The binder, an antibody Fv, covers a patch of short strands and loops in the N-terminal half of the target sequence, along with parts of nearby helices. The target is a peptidase M10 metallopeptidase domain-containing protein from the Parcubacteria group. All structures and effects on binding here are computed, not measured.

Target: MRWGGSTRYSTQWNAGISTWNALGRISIAPDTIWTYEDLRVSDVSIPDSGWSGRYRNSVGADTLQLNIFYMNRVTSARKQNIITHELGHALGLAHSISGNIMYASPITQTSLGTQDVSDYNYLWGI

Starting design: VH: EVKLVESGGGLVQPGGSLRLACATSGFPFEYFPMSWVRQPPGKALEWLGFIRTETKSYTTEYSASVKGRFTISRDNSQSSLYLQMNTLRAEDSATYYCARYQRKFTPELYYWGQGTLVTVSA VL: DIVMTQSPSSLAVSAGEKVTMNCKSSQSLLESGTQKNNLAWYQQKPGQSPKLLIYWASTRASGVPDRFTGSGSGTDFALTISSVQAEDLAVYYCKQSLASYTFGGGTKLEIK

Predicted complex (target, then binder):
């Protein structure tokens, strides 16, 4: 999965990528001249949107928006959780149960849970 | 069912031009980058280039062997890929394939057409 | 351009035998940012279009039988067929995807 665009939350972005890349079935990496972009990250500022990060499936590249209005008000761990969660959606994972990155409610977990790993392996396994 | 069907091959004189088409069905064409690959009779495969999607403004990249002579284009409304070949030479004689990448996965060519034969001969 | 060299150019074996064919690149195919080797193997049966077998040097594509194994890293790669079957009659191509995509010259496998 190749990504383009930019975000001011680069530390948490790179940590989220490293977290999913540790599983090894899909490689998340920057787009190059010889590749094509699957995912575009951008920062937005939308008061009252109700969301901190949002993945959307789109024609061409999918989009991942980080809303600085909410993101600037949360801890570094929460920022990384939001980013890692949205990257999970970009990999095709749906919401999951408590104790997993893909849990729907606000949490600060930054490592994958058992169900996150199981769902990833189901989607990207041989 | 994903289908790729090349057409427009035939006999052409050296220095001439030819336009190949690749008609696609069974997938949302506009979502996918597309490649052209050729194979001279009895010889190895040669990648020619690719065209990206709307997100990258349909940018193209080419192999050194065809850069400046060949142009890849697409018509998303017709789900079709094209190869315009100009200044043809005898070494351009080959079967020409279109091929599709798999999104979010690898830059490898997962689906191929049957090919169309181009013969460049006096 | 990255030059891809395959060996041998052809070989013939009996069904059930193990074969190994080699692919060498003029540059390392290991991408530093991904730790992946950008090397794939394709199978082309007589009169057919190529089919992807292996990507990232050692990962089998969907539906590819377990008898096909890719190995190697950097500049030296191999495709092994552990027990050749009659349907494996084909030309096998390696391909680099690091820059400007290049195929090797192919290895023709014949079944005695």
């Amino acid at each position: 999965m190749r990504w383009g665009g930019s975000t001011r939350y680069s530390t948490q972005w790179n940590a989220g990528i490293s977290t999913w890349n540790a599983l090894g079935r899909i490689s998340i990496a920057p787009d190059t001249i010889w590749t094509y972009e699957d995912l575009r990250v951008s920062d937005v500022s939308i008061p009252d949107s109700g969301w901190s990060g949002r993945y959307r499936n789109s024609v061409g590249a999918d989009t991942l928006q980080l809303n600085i209005f909410y993101m600037n008000r949360v801890t570094s761990a929460r920022k990384q959780n939001i980013i890692t969660h949205e990257l999970g959606h970009a990999l095709g994972l749906a919401h999951s149960i408590s104790g997993n990155i893909m849990y729907a409610s606000p949490i600060t977990q930054t490592s994958l849970g058992t169900q996150d790993v199981s769902d990833y392996n189901y989607l990207w396994g041989i | 069912e994903v289908k790729l069907v090349e057409s427009g091959g035939g006999l052409v004189q050296p220095g001439g031009s030819l336009r190949l088409a690749c008609a696609t069905s069974g997938f949302p064409f506009e979502y996918f980058p597309m490649s052209w690959v050729r194979q001279p009779p009895g010889k190895a495969l040669e990648w020619l280039g690719f065209i990206r999607t709307e997100t990258k403004s349909y940018t193209t990249e080419y192999s050194a062997s065809v850069k400046g002579r060949f142009t890849i284009s697409r018509d998303n409304s017709q789900s079709s890929l094209y190869l315009q070949m100009n200044t043809l030479r005898a070494e351009d004689s080959a079967t020409y394939y279109c091929a599709r990448y798999q999104r979010k996965f690898t830059p490898e060519l997962y689906y191929w057409g049957q090919g169309t034969l181009v013969t460049v001969s006096a | 351009d990255i030059v891809m060299t395959q060996s041998p150019s052809s070989l013939a074996v009996s069904a059930g035998e193990k074969v190994t064919m080699n692919c060498k690149s003029s540059q390392s195919l290991l991408e530093s940012g991904t730790q992946k080797n950008n090397l794939a193997w394709y199978q082309q049966k007589p009169g057919q279009s190529p089919k992807l077998l292996i990507y990232w040097a050692s990962t089998r594509a969907s539906g590819v039988p377990d008898r096909f194994t890719g190995s190697g890293s950097g500049t030296d790669f191999a495709l092994t067929i552990s027990s050749v079957q009659a349907e494996d009659l084909a030309v096998y191509y390696c391909k680099q995807s690091l820059a400007s995509y290049t195929f090797g010259g192919g290895t023709k496998l014949e079944i005695k």

Numbering runs sequentially along each chain and follows no antibody scheme. Binder residues are marked VH or VL, and unmarked residues belong to the target.

## Round 1

The binder bearing VH T55→Y + VL W56→Y + VL S100→R is predicted to stick to the target better than the starting design. In CDR-H2, VH Y55 gives up threonine's hydrogen bond to the A61 backbone but still lies against G60 and A61, and now hydrogen-bonds to E37 and R40. In CDR-L2, VL Y56 rests only on S27, where tryptophan also covered R25 and I26. VL R100, in CDR-L3, touches W34 as serine did. The longer reach of VH Y55 may explain the gain, though no mutation is tested alone. All three are carried forward.

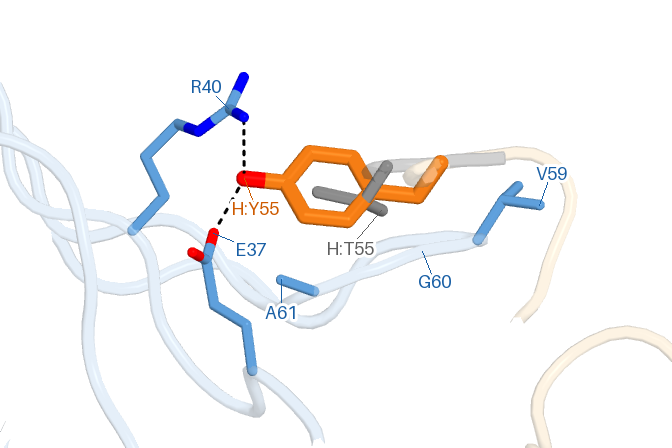
VH T55→Y beside E37, R40, G60 and A61, with the old side chain gray, the new one orange and target residues blue. Throughout, dashed lines are the polar contacts of just the one model drawn; the text counts only contacts that most of the models share.

## Round 2

Modelling of VH F50→Y + VH Y101→R against the target places the pair far below the best design so far. VH Y50, in CDR-H2, stays against W34 and Y36 and adds hydrogen bonds to the I33 and T35 backbone. VH R101, in CDR-H3, keeps Y36 and turns a hydrogen bond with D38 into a salt bridge. These local contacts do not explain the drop, but nearby VH K104 loses M1 and VH R103 loses its bond to G60, suggesting a disturbed CDR-H3.

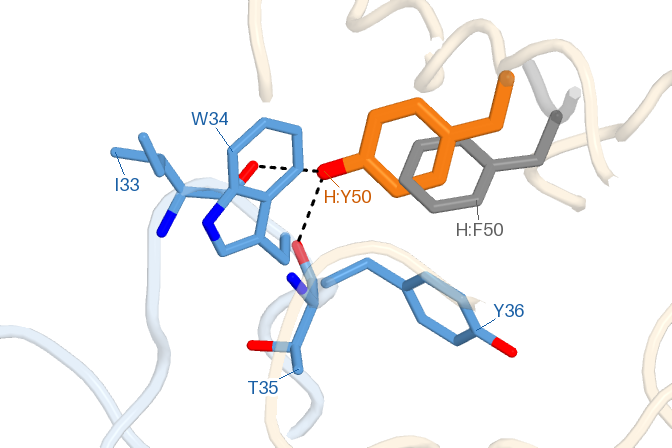
VH F50→Y with I33, W34, T35 and Y36.

## Round 3

For VH R52→S + VH K56→P, the computed verdict is strongly detrimental. VH R52 had hydrogen-bonded to the backbone of T32, I33 and T35, and VH K56 had formed a salt bridge with E37. The variant cannot be placed reliably on the target, so its contacts are unknown. Serine is probably too short to replace arginine, and proline both removes a charge and may distort CDR-H2.

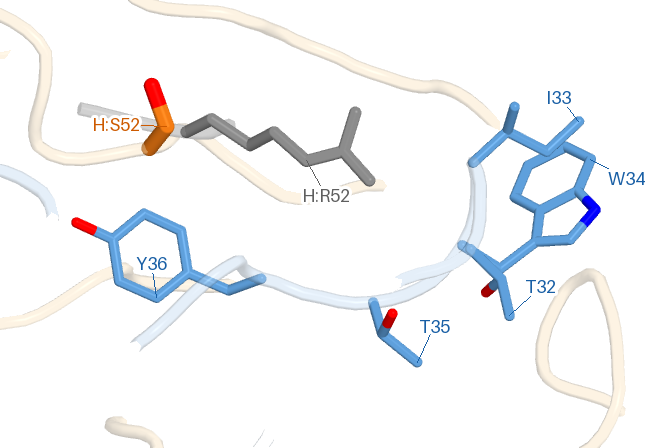
VH R52→S with the target loop from T32 to Y36.

## Round 4

In the VH E54→F + VL Y101→R variant, predicted recognition of the target is poorer than in the best design so far. VH position 54, in CDR-H2, makes no lasting contact with either side chain. VL R101, in CDR-L3, preserves tyrosine's hydrogen bond to the W34 backbone. The cost may be indirect, since VH K104 again leaves M1 and VH Y55 no longer rests on E37.

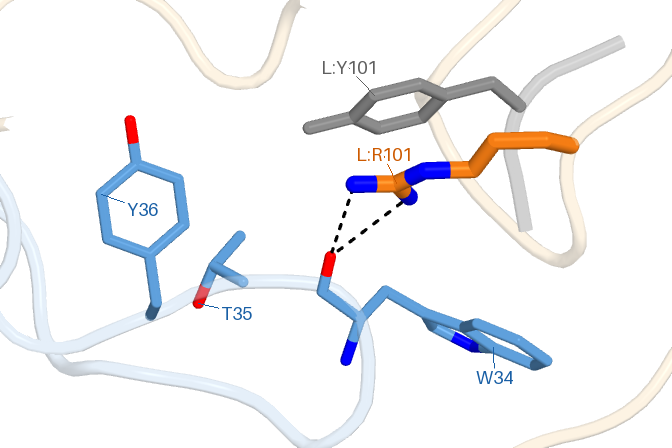
VL Y101→R with W34, T35 and Y36.

## Round 5

The binder bearing VH Y55→E + VH Y101→H is expected to hold the target less well than the best design so far. VH E55 loses the tyrosine's hydrogen bonds and packing, and puts a negative charge near E37. VH H101 keeps neither Y36 nor D38, and the binder shifts on the target. Repulsion and lost aromatic contact are both plausible causes.

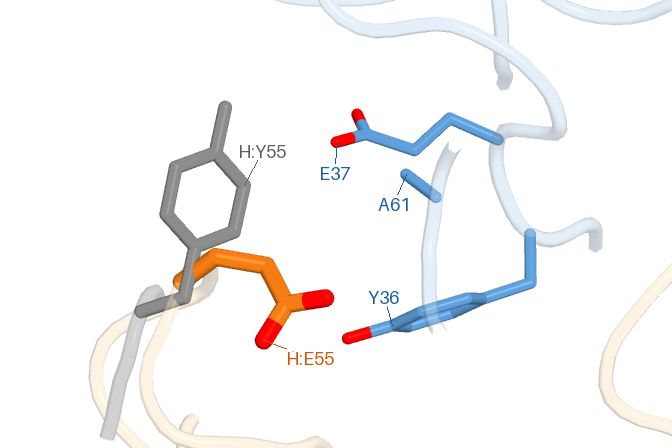
VH Y55→E near Y36, E37 and A61, with the old binder laid onto the new pose.

## Round 6

Modelling places VH P33→V above the best design so far. This CDR-H1 position leans on Y36 both before and after. Elsewhere, VH P107 comes against Y36 and VL Y101 against W34, while VL T34 leaves A29. Replacing the rigid proline with a small branched side chain may let the binder settle more closely around the two aromatic residues. The mutation is kept.

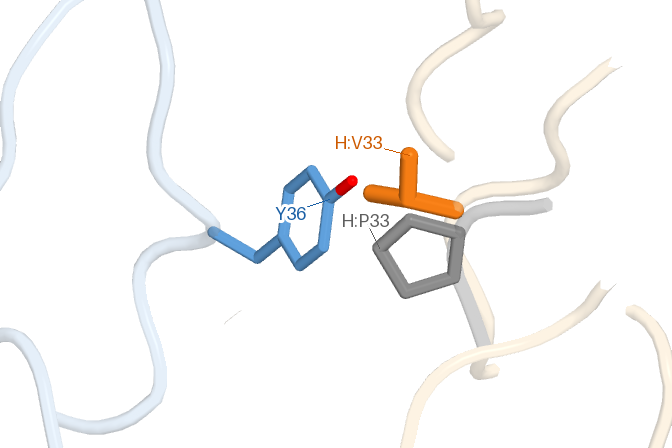
VH P33→V beside Y36.

## Round 7

The computed verdict on VH K104→E is a large loss. This CDR-H3 lysine had made a salt bridge with D62 and hydrogen bonds to target Y55 and the A90 backbone, while its own backbone bonded to M1 and D38. Glutamate holds none of these steadily. A site lined by two aspartates and a backbone carbonyl suits a positive amine and probably repels a carboxylate. As the only mutation here, the swap accounts for the drop.

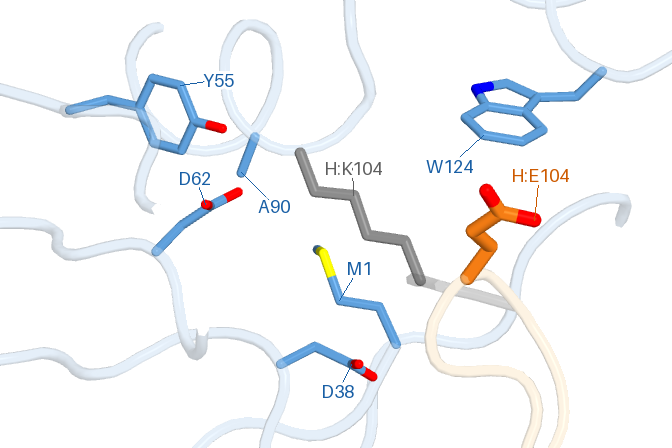
VH K104→E among target residues M1, D38, Y55, D62, A90 and W124.

## Round 8

With VH Y101→G + VL A99→Y + VL R100→P, predicted recognition is far poorer than in the best design so far. Previously VH Y101 lay against Y36, VL R100 lay against W34, and VL A99 grazed W34. No dependable placement emerges for the variant. Glycine removes a ring, while tyrosine and proline may crowd or bend CDR-L3, but their effects cannot be separated.

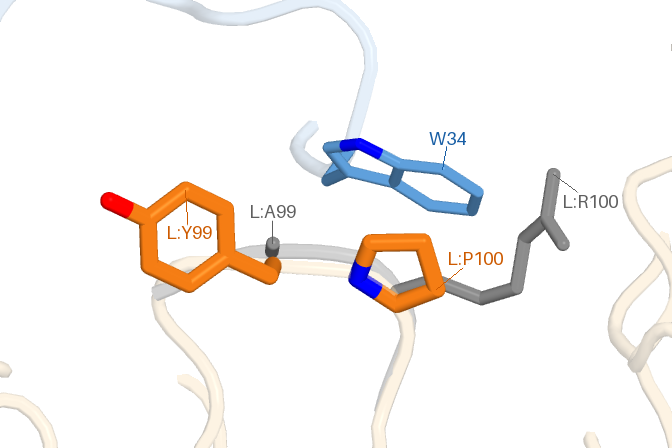
VL R100→P and VL A99→Y beside W34.

## Round 9

The binder bearing VH Y31→D + VH P107→E is predicted to grip the target better than the best design so far. In CDR-H1, VH D31 only brushes V59 and G60, where tyrosine had rested on V59. In CDR-H3, VH E107 retains proline's contact with Y36, adds T35 and forms a salt bridge with R2. That charge pair may outweigh the closeness of acidic D38, although neither mutation is isolated. Both are carried forward.

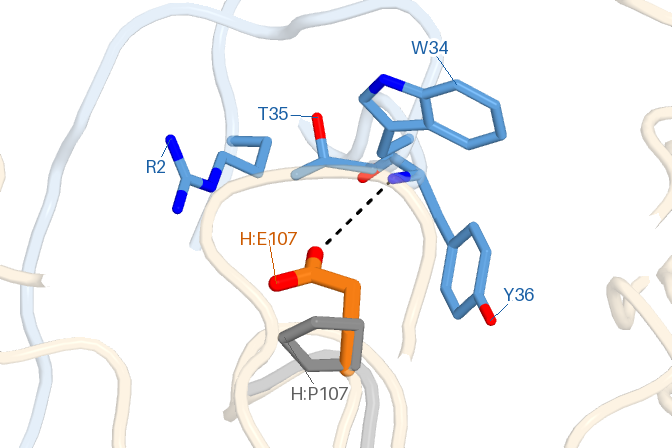
VH P107→E with R2, W34, T35 and Y36.

## Round 10

Modelling puts VH F50→I + VL K36→M far below the best design so far. In CDR-L1, VL M36 spreads along G24 to S27, a stretch lysine hardly reached. VH I50 keeps Y36 but loses W34, and VH K104 loses its bond to the A90 backbone. Both replacements for VH F50 have appeared in much poorer designs, hinting that a plain phenyl ring fits best, though each came with another mutation.

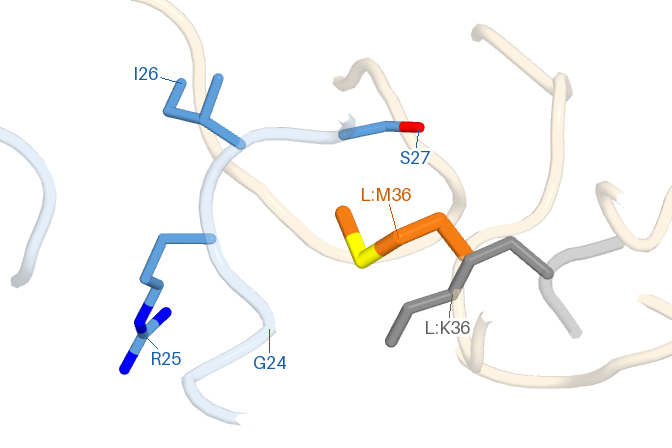
VL K36→M along G24, R25, I26 and S27.

## Round 11

For VL Y55→P + VL R100→T + VL Y101→E, the predicted effect is strongly detrimental. Proline at framework position VL 55 loses the hydrogen bond to the R25 backbone, and neighbouring VL Y56 lets go of S27. VL T100 still touches W34, but VL E101 gives up both the packing and the backbone bond there, merely grazing Y36. Weakening two separate VL contact areas probably explains the result.

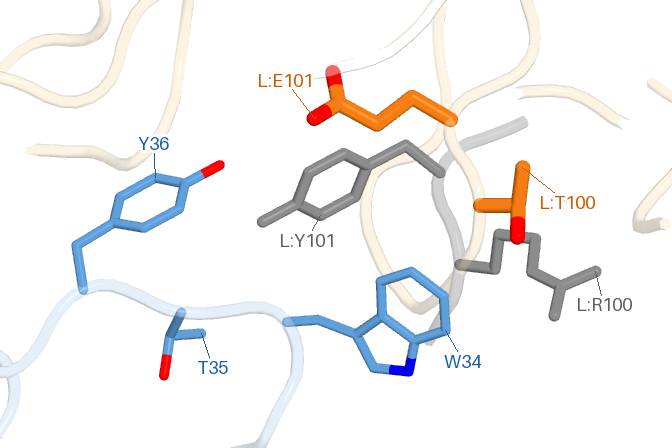
VL Y101→E and VL R100→T with W34, T35 and Y36.

## Round 12

In the VL E31→W + VL T34→V + VL R60→W variant, computed recognition is about equal to that of the best design so far. In CDR-L1, VL W31 trades a salt bridge with R2 for packing against R2, S27 and A29, while VL V34 touches S27 and A29 more lightly than threonine did. The backbone of VL W60, in CDR-L2, bonds to R25. Gains and losses may cancel, and the mutations are not kept.

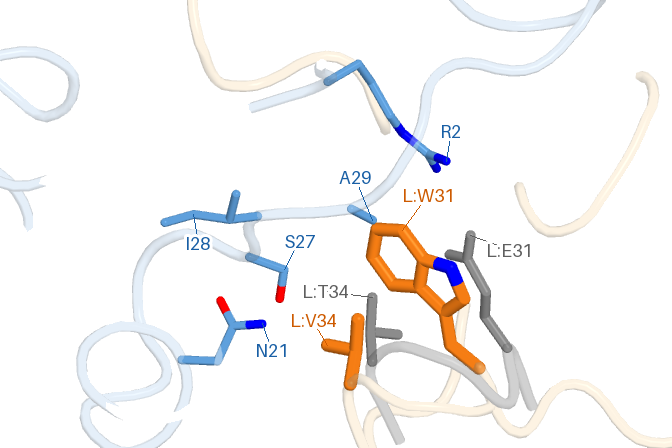
VL T34→V and VL E31→W near R2, N21, S27, I28 and A29.

## Round 13

The binder bearing VL R60→N is predicted to stick about as well as the best design so far. Arginine and asparagine both just skim R25, so this side chain appears to matter little. Arginine stays.

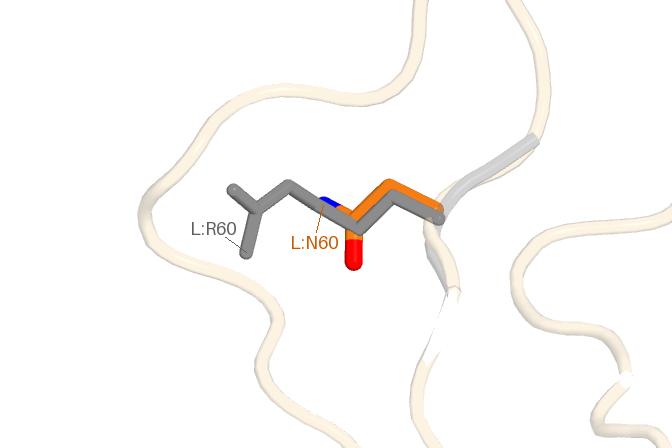
VL R60→N, with no target residue close enough to be drawn.

## Round 14

Modelling places VH R103→G + VL Y55→W + VL Y56→S far below the best design so far. VH G103, in CDR-H3, loses the hydrogen bond to the G60 backbone, and adjacent VH K104 loses D38. VL W55 only grazes I26 instead of bonding to the R25 backbone, and VL S56 no longer holds S27. Each mutation removes a backbone contact, so the cost may be shared.

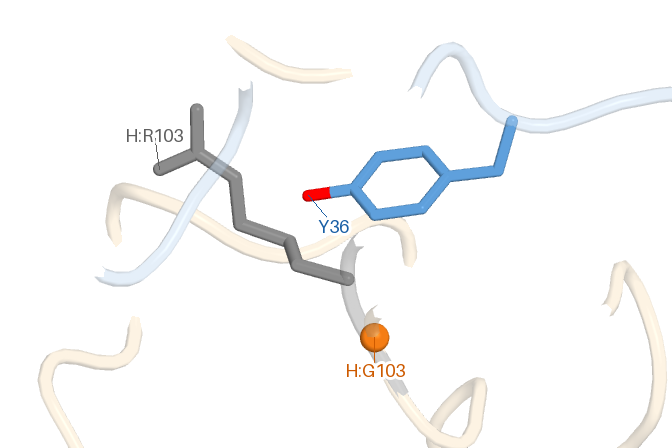
VH R103→G with Y36, the old binder laid onto the new pose.

## Round 15

The computed verdict on VH S35→T + VH R103→K is little change from the best design so far. VH position 35, in CDR-H1, brushes Y36 either way. VH K103 loses arginine's bond to G60 and sits loosely by D38 and G60, while VH K104 regains its backbone bond with M1. The G60 bond therefore looks dispensable, at least when a long, positive side chain remains. Neither mutation is kept.

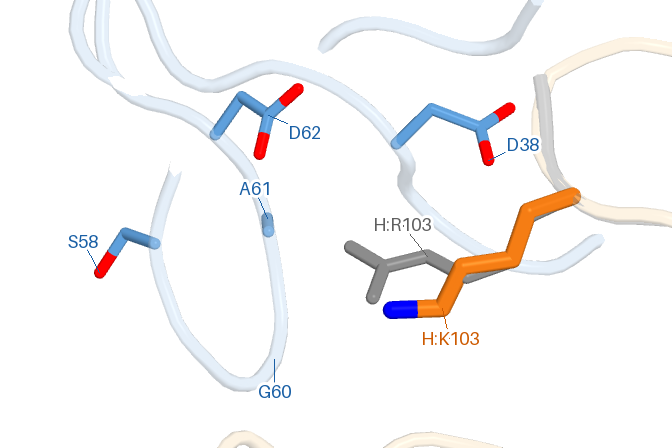
VH R103→K near D38, S58, G60, A61 and D62.

## What the predictions favor

The best design overall is that of round 9, carrying VH Y31→D + VH P33→V + VH T55→Y + VH P107→E + VL W56→Y + VL S100→R. It is predicted to bind far better than the starting design, with a confidently modelled interface.

Final design: VH: EVKLVESGGGLVQPGGSLRLACATSGFPFEDFVMSWVRQPPGKALEWLGFIRTEYKSYTTEYSASVKGRFTISRDNSQSSLYLQMNTLRAEDSATYYCARYQRKFTEELYYWGQGTLVTVSA VL: DIVMTQSPSSLAVSAGEKVTMNCKSSQSLLESGTQKNNLAWYQQKPGQSPKLLIYYASTRASGVPDRFTGSGSGTDFALTISSVQAEDLAVYYCKQSLARYTFGGGTKLEIK

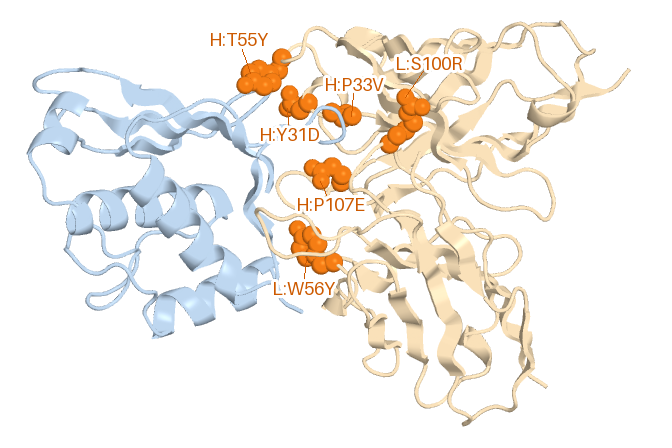
The final complex, with the target pale blue, the binder pale orange and side chains that differ from the start as orange spheres.

The predictions favor a lysine at VH 104, reaching D62, target Y55 and the A90 backbone, with neighbouring VH F105 against I26 and W124. They also favor close packing around W34 and Y36, supplied by phenylalanine at VH 50, tyrosines at VH 101 and VL 101, and valine rather than proline at VH 33.

The remaining preferences are less certain because they come from combined mutations. The target's exposed backbone appears to suit long hydrogen-bonding side chains: arginine at VH 52 for I33, and tyrosines at VL 55 and VL 56 for R25 and S27. E37 is well matched by tyrosine at VH 55 and lysine at VH 56, and R2 by glutamate at VH 107. VL 60 tolerates quite different side chains, and VH 103 appears to accept lysine as well as arginine.

The clearest thing to avoid is a negative charge at VH 104. The predictions also argue against an acid at VH 55, stripping the aromatic rings around W34 and Y36, and putting proline or glycine in place of side chains that contact the target.